Client: The target is an SRPBCC family protein from Algoriphagus: MEKTIVTVTLPIPMDKAWEVIGAVGGVDTWSPIIKSCRIESTREGGLKRYCSAEQGELIEKILLLDHQNHVLSYAITEQPILPVSSLVSTIEVSGDDFQAVIKTTSTFEVNDGANPVEIKSMIEQIYTGSYAGIAALVTQAA

The starting design is an 82-residue minibinder: SDEEREKEVTLGSIEDIEAELKKLRRELKKFERKLEEVEKSDDGDDSSQRKREIKMAKLRITPLKAQIELLEIMLEKLRKKQ

Backbone model:
């Protein structure tokens, strides 16, 4: 099992960062690699997030949405971007009126033949770029 | 490996964003060169391996270009505030 922790500090209010992340949907409005995003309720009362990227569709099961503690956790059950499996990511937002600190912890298995160091670097880059996209979105709306 | 990997990125100042852009541009150039080399090679092991190498390089290039563009926009706005 591989693990990454990416912490990105943005020059936007923490509440604005959480407003974007905690909405769960709308990923296509800020992510540089997501073309469309929708949410569906499951029969068990949970949520799934469906995103479309150039490489195909991602399916994410929401494991935790905690608006009080600003935590979103999800399992990516299907994705065509990285040669990994069992990908679980937990996003924690903290900060103040001037800065948002977004900590993302990901765990996964690397498929046979893939390079774990390269995959970890790609995950770090994806989340760093995604949260830069949130900062751009919030700044443009202000 | 099961080793934990940790990365911190602070995008709070013009200097921070300029440093990140320099890093991203260097990485973009690296993968663009890698893609060019693979596409010019006729001596590949087989078409499947060559296709995988092209796919992996493109998976790096496209997000890097998007990230650079977003950071350039953010940098421009921060420079206006000075």
């Amino acid at each position: 099992m591989e693990k990454t922790i990416v912490t990105v500090t943005l020059p936007i209010p923490m509440d604005k960062a959480w407003e974007v992340i905690g909405a769960v949907g709308g990923v296509d409005t800020w992510s540089p690699i997501i073309k469309s995003c929708r949410i569906e309720s499951t029969r068990e009362g949970g949520l799934k997030r469906y995103c479309s990227a150039e490489q195909g569709e991602l399916i994410e099961k929401i494991l935790l949405l905690d608006h009080q503690n600003h935590v979103l956790s999800y399992a990516i059950t299907e994705q065509p971007i990285l040669p990994v499996s069992s990908l679980v990511s937990t996003i924690e937002v903290s900060g103040d009126d001037f800065q948002a600190v977004i900590k993302t912890t990901s765990t996964f298995e690397v498929n046979d033949g893939a390079n774990p160091v390269e995959i970890k670097s790609m995950i770090e880059q994806i989340y760093t770029g995604s949260y830069a996209g949130i900062a751009a979105l919030v700044t443009q709306a202000a | 490996s099961d080793e934990e990997r940790e990365k911190e990125v602070t995008l709070g100042s013009i200097e921070d964003i300029e440093a990140e852009l320099k890093k991203l541009r260097r990485e973009l150039k690296k993968f663009e060169r890698k893609l060019e080399e693979v596409e010019k090679s006729d001596d590949g092991d087989d078409s499947s391996q060559r296709k995988r190498e092209i796919k992996m390089a493109k998976l790096r290039i496209t997000p890097l270009k998007a990230q650079i563009e977003l950071l350039e926009i953010m940098l421009e706005k921060l420079r206006k505030k000075q």

How does it sit?

Consultant: Its strand pairs backbone to backbone with the target's strand around Ile5, Thr7 and Thr9. Its second helix lies along the target's helix from Ser121 to Thr139 and touches nearby loops. All structures and binding effects here are computed, with no experimental measurements behind them. I mark target residues as such; the rest are the binder's.

Client: The first step is Asp2→Asn + Lys7→Met + Glu8→Val + Gly12→Ser. Asp2 hydrogen-bonds to target Met1 near target Glu2, Lys7 pairs with the strand and touches target Glu124, and the others only graze the surface. What happens?

Consultant: This is a better predicted binder and becomes the incumbent. The pose shifts: Asn2 and Ser12 have no steady contact, Met7 keeps a backbone bond to target Thr7, and Lys55 reaches the backbone of target Pro80. Relieving charge repulsion at position 2 may help, but no mutation is isolated.

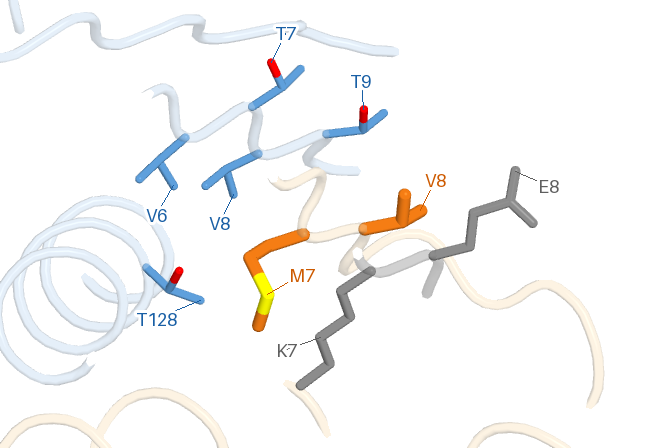
Lys7→Met and Glu8→Val near target Thr7 and Thr9, with the old binder overlaid on the new pose, old side chains gray, new ones orange and target residues blue. These views use one predicted model apiece and draw its polar contacts as dashes; a bond that most other predictions lack is treated as absent in the text.

Client: What about Glu3→Asp + Lys77→Arg? Glu3 forms a salt bridge with target Lys120, and Lys77 rests on target Thr139.

Consultant: Predicted binding is weaker. Arg77 adds a hydrogen bond to the backbone of target Thr139, but Asp3 loses the salt bridge, perhaps because it is too short.

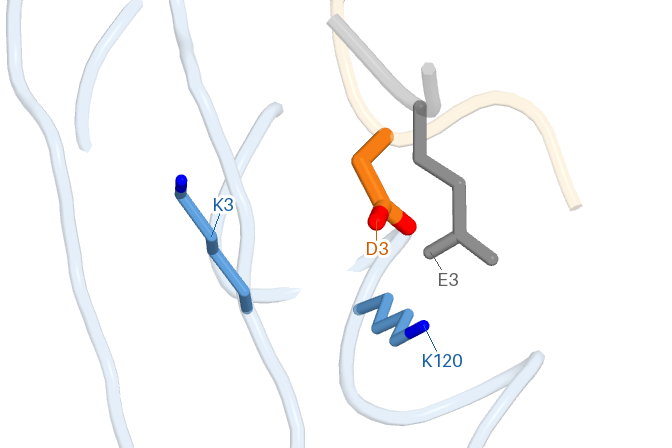
Glu3→Asp beside target Lys3 and Lys120.

Client: And Leu59→Trp + Gln67→Leu? Leu59 sits against target Ile81 and Met122, Gln67 against target Thr128.

Consultant: The pair underperforms badly in silico. The pose moves, and although Leu67 touches target Thr128 and Gly129, Trp59 retains only target Met122. The indole may be too bulky there, though Leu67 could share the blame.

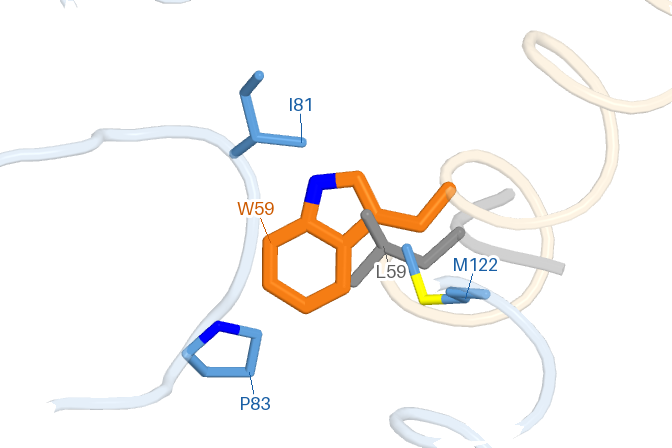
Leu59→Trp near target Ile81, Pro83 and Met122, with the old binder overlaid on the new pose.

Client: Next is Glu3→Met + Arg5→Ala + Arg60→Lys + Leu70→Phe. Glu3 and Arg5 form salt bridges with target Lys120 and Glu124. Arg60 hydrogen-bonds to target Ser121 and Gln125, and Leu70 covers target Ala132 and Ala135.

Consultant: That makes a poorer predicted binder. Both salt bridges vanish, Lys60 keeps only the hydrogen bond to target Ser121, and Phe70 meets target Ala132 and Ala136. The polar losses may add up, but their separate costs are unclear.

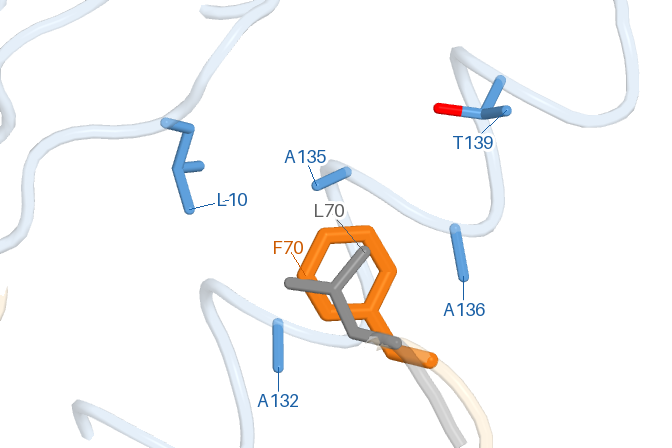
Leu70→Phe near target Ala132, Ala135 and Ala136.

Client: How does Glu4→Gly + Glu6→Asp + Met7→Glu + Thr10→Asn fare? Glu4 touches target Ile5, Glu6 has no steady partner, Met7 bonds to the backbone of target Thr7, and Thr10 touches target Thr9.

Consultant: It is predicted to destabilize the complex greatly. The pose shifts, Gly4 loses contact, and Glu7 lands beside target Glu124. Repulsion between those carboxylates, plus glycine's flexibility, plausibly outweighs the extra strand pairing that appears.

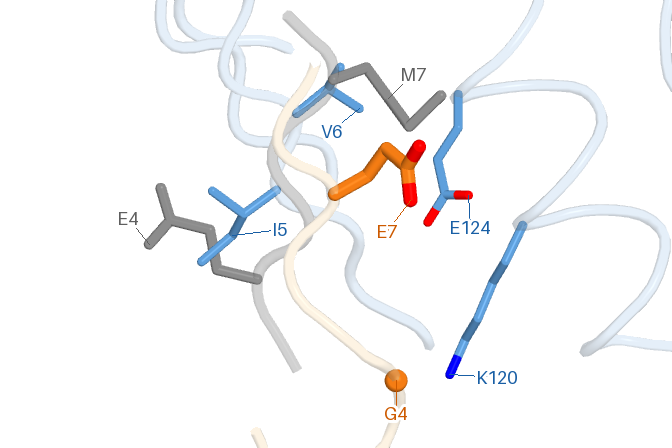
Met7→Glu and Glu4→Gly near target Ile5 and Glu124, with the old binder overlaid on the new pose.

Client: Consider Met56→Lys + Lys77→Asn. Met56 lies against target Met122, and Lys77 against target Thr139.

Consultant: Predicted binding is much weaker, and the pose changes. Asn77 hydrogen-bonds to target Thr139, but Lys56 leaves target Met122 and only brushes target Glu118. Trading a hydrophobic contact for a charge is the likelier cause.

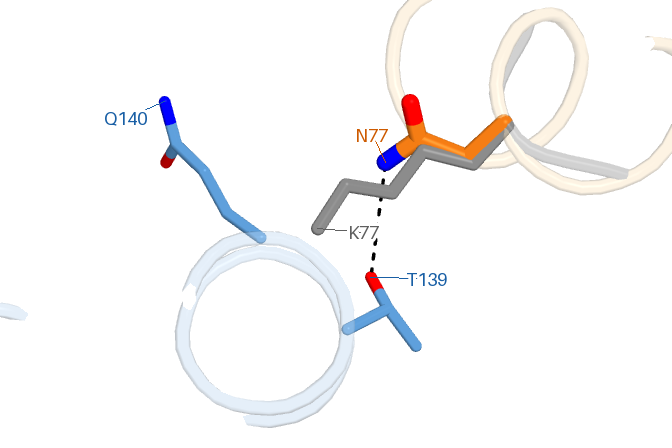
Lys77→Asn near target Thr139 and Gln140, with the old binder overlaid on the new pose.

Client: What does Leu59→Arg do alone, given leucine's contacts with target Ile81 and Met122?

Consultant: It gives a far poorer predicted binder. Arg59 merely skims target Gln55, Pro80 and Ile81, and Lys55 loses its hold on that region. This nonpolar patch probably cannot compensate for taking a charged group out of water.

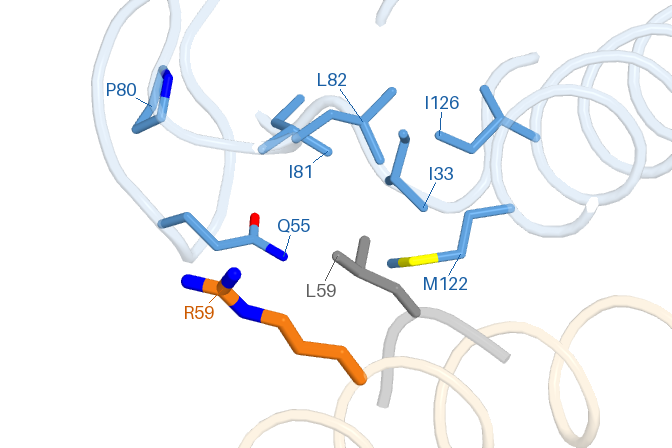
Leu59→Arg among target Gln55, Pro80, Ile81 and Met122.

Client: And Glu6→Arg + Ala66→Val? Glu6 has no lasting contact, while Ala66 fits against target Pro32 and Gly129.

Consultant: In silico, it underperforms by a wide margin. Arg6 reaches target Ile5, but Val66 keeps only target Pro32, and Lys55 again lets go. A branched side chain may crowd position 66, although the charge reversal could also matter.

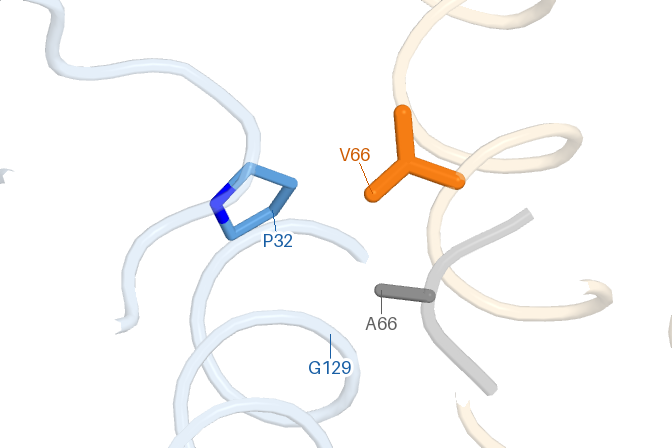
Ala66→Val beside target Pro32 and Gly129.

Client: Now take Phe31→Tyr + Pro63→Val. Phe31 is off the interface, and Pro63 touches target Gln125 and Ile126.

Consultant: These are predicted to stabilize the complex, so both enter the incumbent. Val63 adds target Met122 to its contacts, and Met7 and Val9 pair more fully with the target's strand. Valine may fill the site better while restoring the helical backbone hydrogen bond that proline cannot donate. Tyr31 makes no steady contact, but an indirect contribution remains possible.

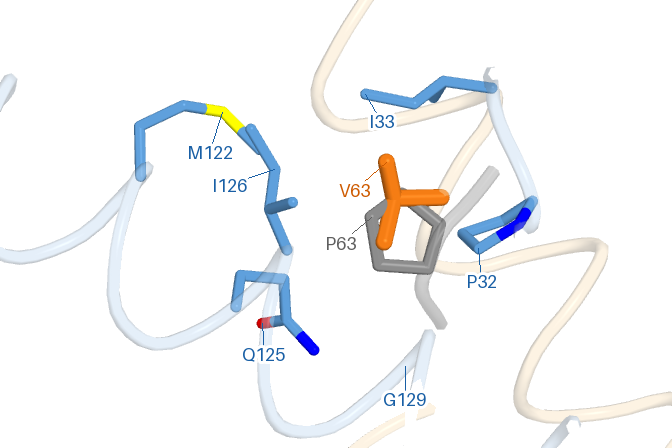
Pro63→Val near target Met122, Gln125 and Ile126.

Client: What about Met74→Ile? The methionine touches target Pro11 and Ala135.

Consultant: It outperforms the incumbent in silico and replaces it. Ile74 sits on target Ala135 and Ala136, and Leu70 gains contact with target Ala132. A shorter, less flexible hydrophobic side chain seems to suit this alanine-rich helix face.

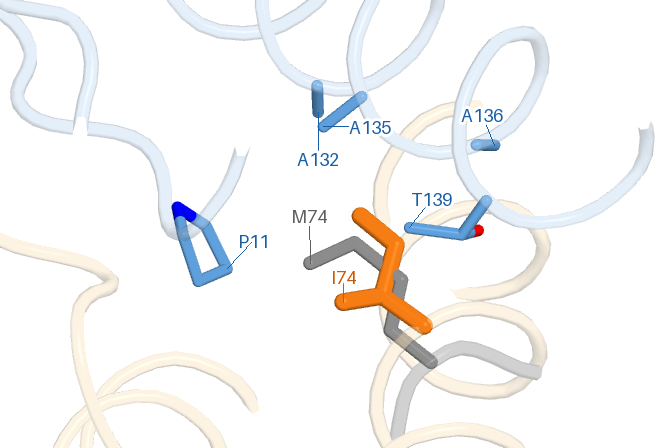
Met74→Ile near target Pro11, Ala135 and Ala136.

Client: Then Val9→Glu + Ser12→Leu? Val9 pairs with the strand and touches target Thr128. Ser12 now hydrogen-bonds to target Gln99.

Consultant: Predicted binding weakens. Glu9 keeps the backbone pairing but loses target Thr128. Leu12 touches target Thr9, Leu10, Pro11 and Gln99, without the hydrogen bond. That added surface apparently cannot offset the losses, and glutamate also favors strands less than valine does.

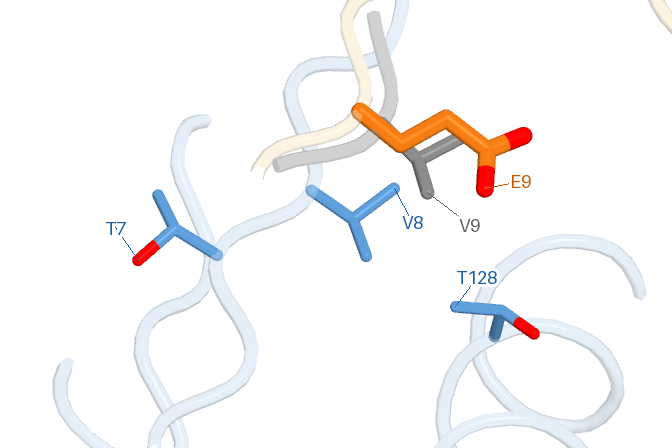
Val9→Glu near target Thr7, Val8 and Thr128.

Client: How about Met7→Phe + Arg60→Asp? Met7 pairs with the strand and touches target Glu124. Arg60 hydrogen-bonds to target Ser121 and leans on target Met122.

Consultant: The result is a much poorer predicted binder. Phe7 preserves the contacts, whereas Asp60 loses target Ser121, and Val63 and Leu64 lose contacts with the same helix. A short acid may fit badly near target Glu118 and Glu124, but phenylalanine's bulk is not cleared.

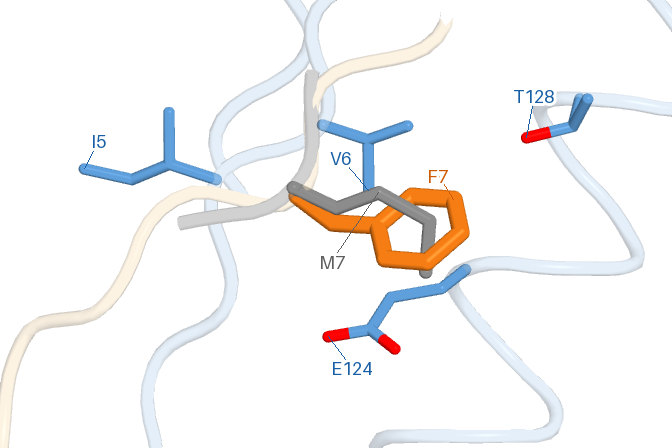
Met7→Phe near target Ile5, Val6, Glu124 and Thr128.

Client: And Glu6→Gln + Lys55→Arg? Glu6 now touches target Ile5, and Lys55 bonds to the backbone of target Pro80.

Consultant: Predicted binding is about the same, so the incumbent stays. Gln6 keeps its contact, while Arg55 has no steady partner, suggesting that this hydrogen bond is dispensable.

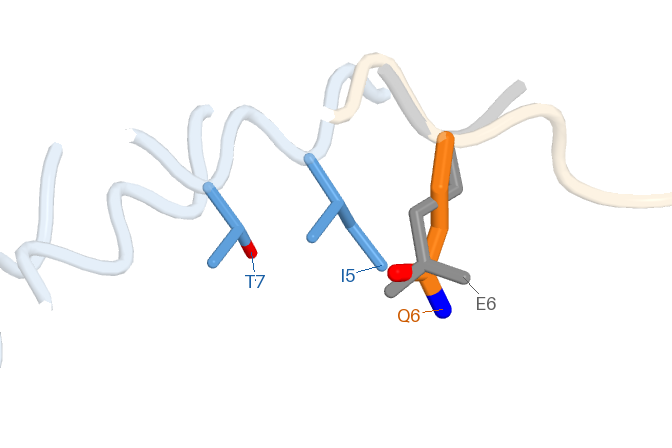
Glu6→Gln beside target Ile5 and Thr7.

Client: What of Ser12→Thr + Ser13→Thr? Ser12 bonds to target Gln99, and Ser13 has no regular partner.

Consultant: They perform about equally in silico and are not kept. Thr12 swaps the hydrogen bond for contact with target Thr9 and Gln99, perhaps an even trade, while Thr13 remains unengaged.

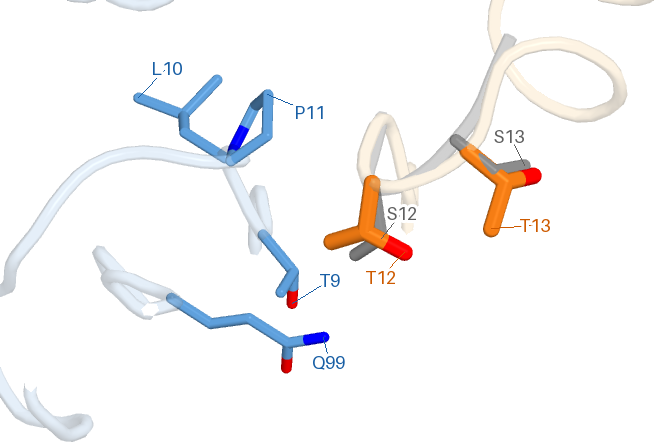
Ser12→Thr and Ser13→Thr near target Thr9, Pro11 and Gln99.

Client: And Thr10→Asn alone? Thr10 now only grazes target Thr9.

Consultant: The complex's predicted stability hardly changes, and the incumbent stands. Asn10 is just as peripheral, so this mutation probably did not drive the earlier decline that included it.

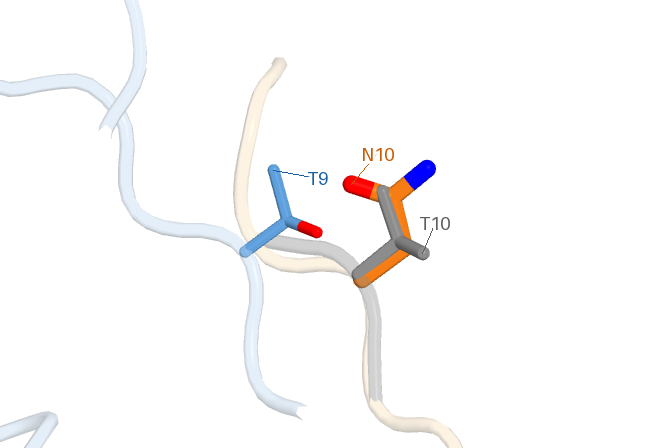
Thr10→Asn beside target Thr9.

Client: Next comes Arg5→Gly + Thr10→Asn + Arg52→Glu + Arg60→Met. Arg5 pairs with target Ile5 and forms a salt bridge with target Glu124. Thr10 and Arg52 brush target Thr9 and Gly113, and Arg60 bonds to target Ser121.

Consultant: It is a comparable predicted binder and is not adopted. Gly5 gives up both interactions, but Glu52 meets target Pro83, and Met60 lies across target Ser121, Met122 and Gln125. Either the gains balance the losses, or these arginines contribute less than their bonds suggest.

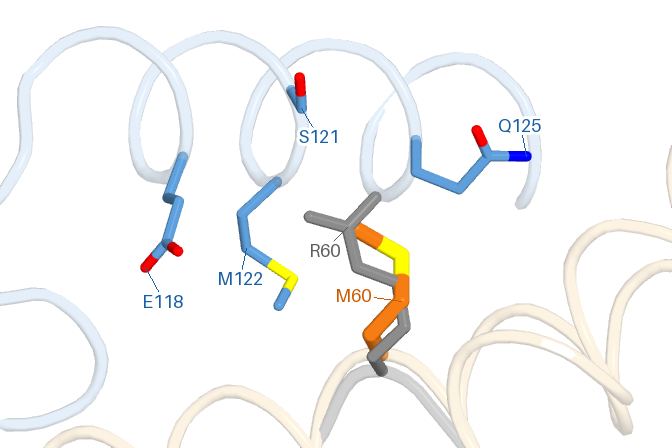
Arg60→Met near target Ser121, Met122 and Gln125.

Client: What about Val8→Met + Leu59→Val + Arg60→Gln + Leu70→Lys? Val8 skims target Thr7, Leu59 touches target Ile81 and Met122, Arg60 bonds to target Ser121, and Leu70 covers target Ala132, Gly133 and Ala136.

Consultant: Predicted binding is essentially unchanged, leaving the incumbent in place. Gln60 retains only target Met122, while the other three keep their predecessors' contacts. Valine presumably preserves the hydrophobic fit at 59, and lysine's aliphatic stem may stand in for leucine at 70.

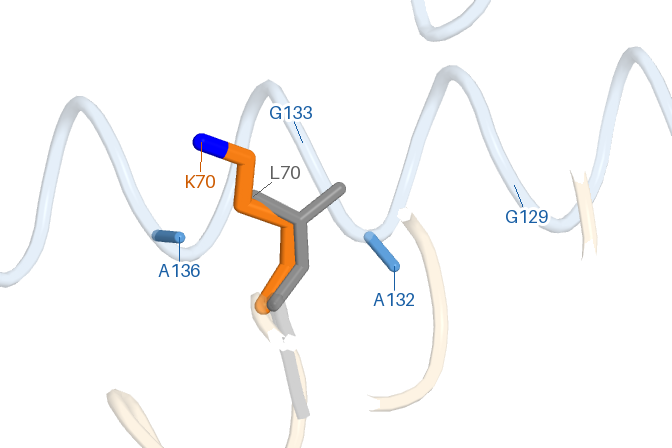
Leu70→Lys near target Ala132, Gly133 and Ala136.

Client: Which design is best overall?

Consultant: The one carrying Asp2→Asn + Lys7→Met + Glu8→Val + Gly12→Ser + Phe31→Tyr + Pro63→Val + Met74→Ile. It is a far better predicted binder than the start, with a confidently modelled interface.

Its sequence is: SNEEREMVVTLSSIEDIEAELKKLRRELKKYERKLEEVEKSDDGDDSSQRKREIKMAKLRITVLKAQIELLEIILEKLRKKQ

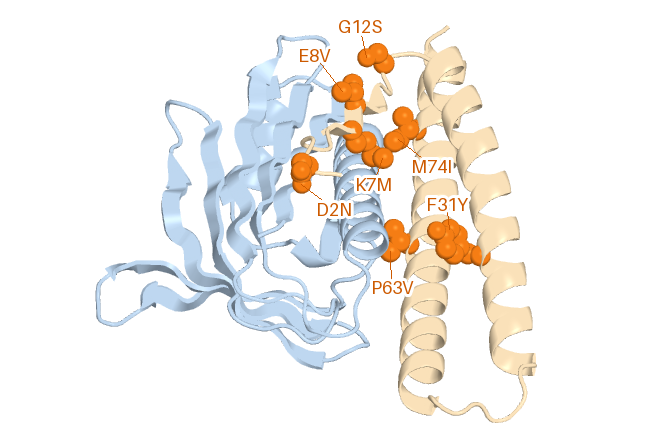
The whole final complex, with the target pale blue, the binder pale orange and side chains that differ from the start as orange spheres.

Client: So what does this target want from a binder?

Consultant: The predictions favor a strand and a helix working together. Binder positions 5, 7, 9 and 11 pair through their backbones with target Ile5, Thr7 and Thr9, with methionine at 7 and valine at 9. On the helix, moderately sized hydrophobic residues at 56, 59 and 63 surround target Met122, small Ala66 meets target Pro32, and Leu70 and Ile74 cover the target's alanines. Position 60 seems to suit a longer side chain, not necessarily arginine, while 10, 13 and 55 tolerate polar swaps.

The clearest thing to avoid is arginine at 59. Less certainly, because they come with other mutations, the predictions disfavor tryptophan at 59, lysine at 56, valine at 66, and acids at 7, 9 or 60.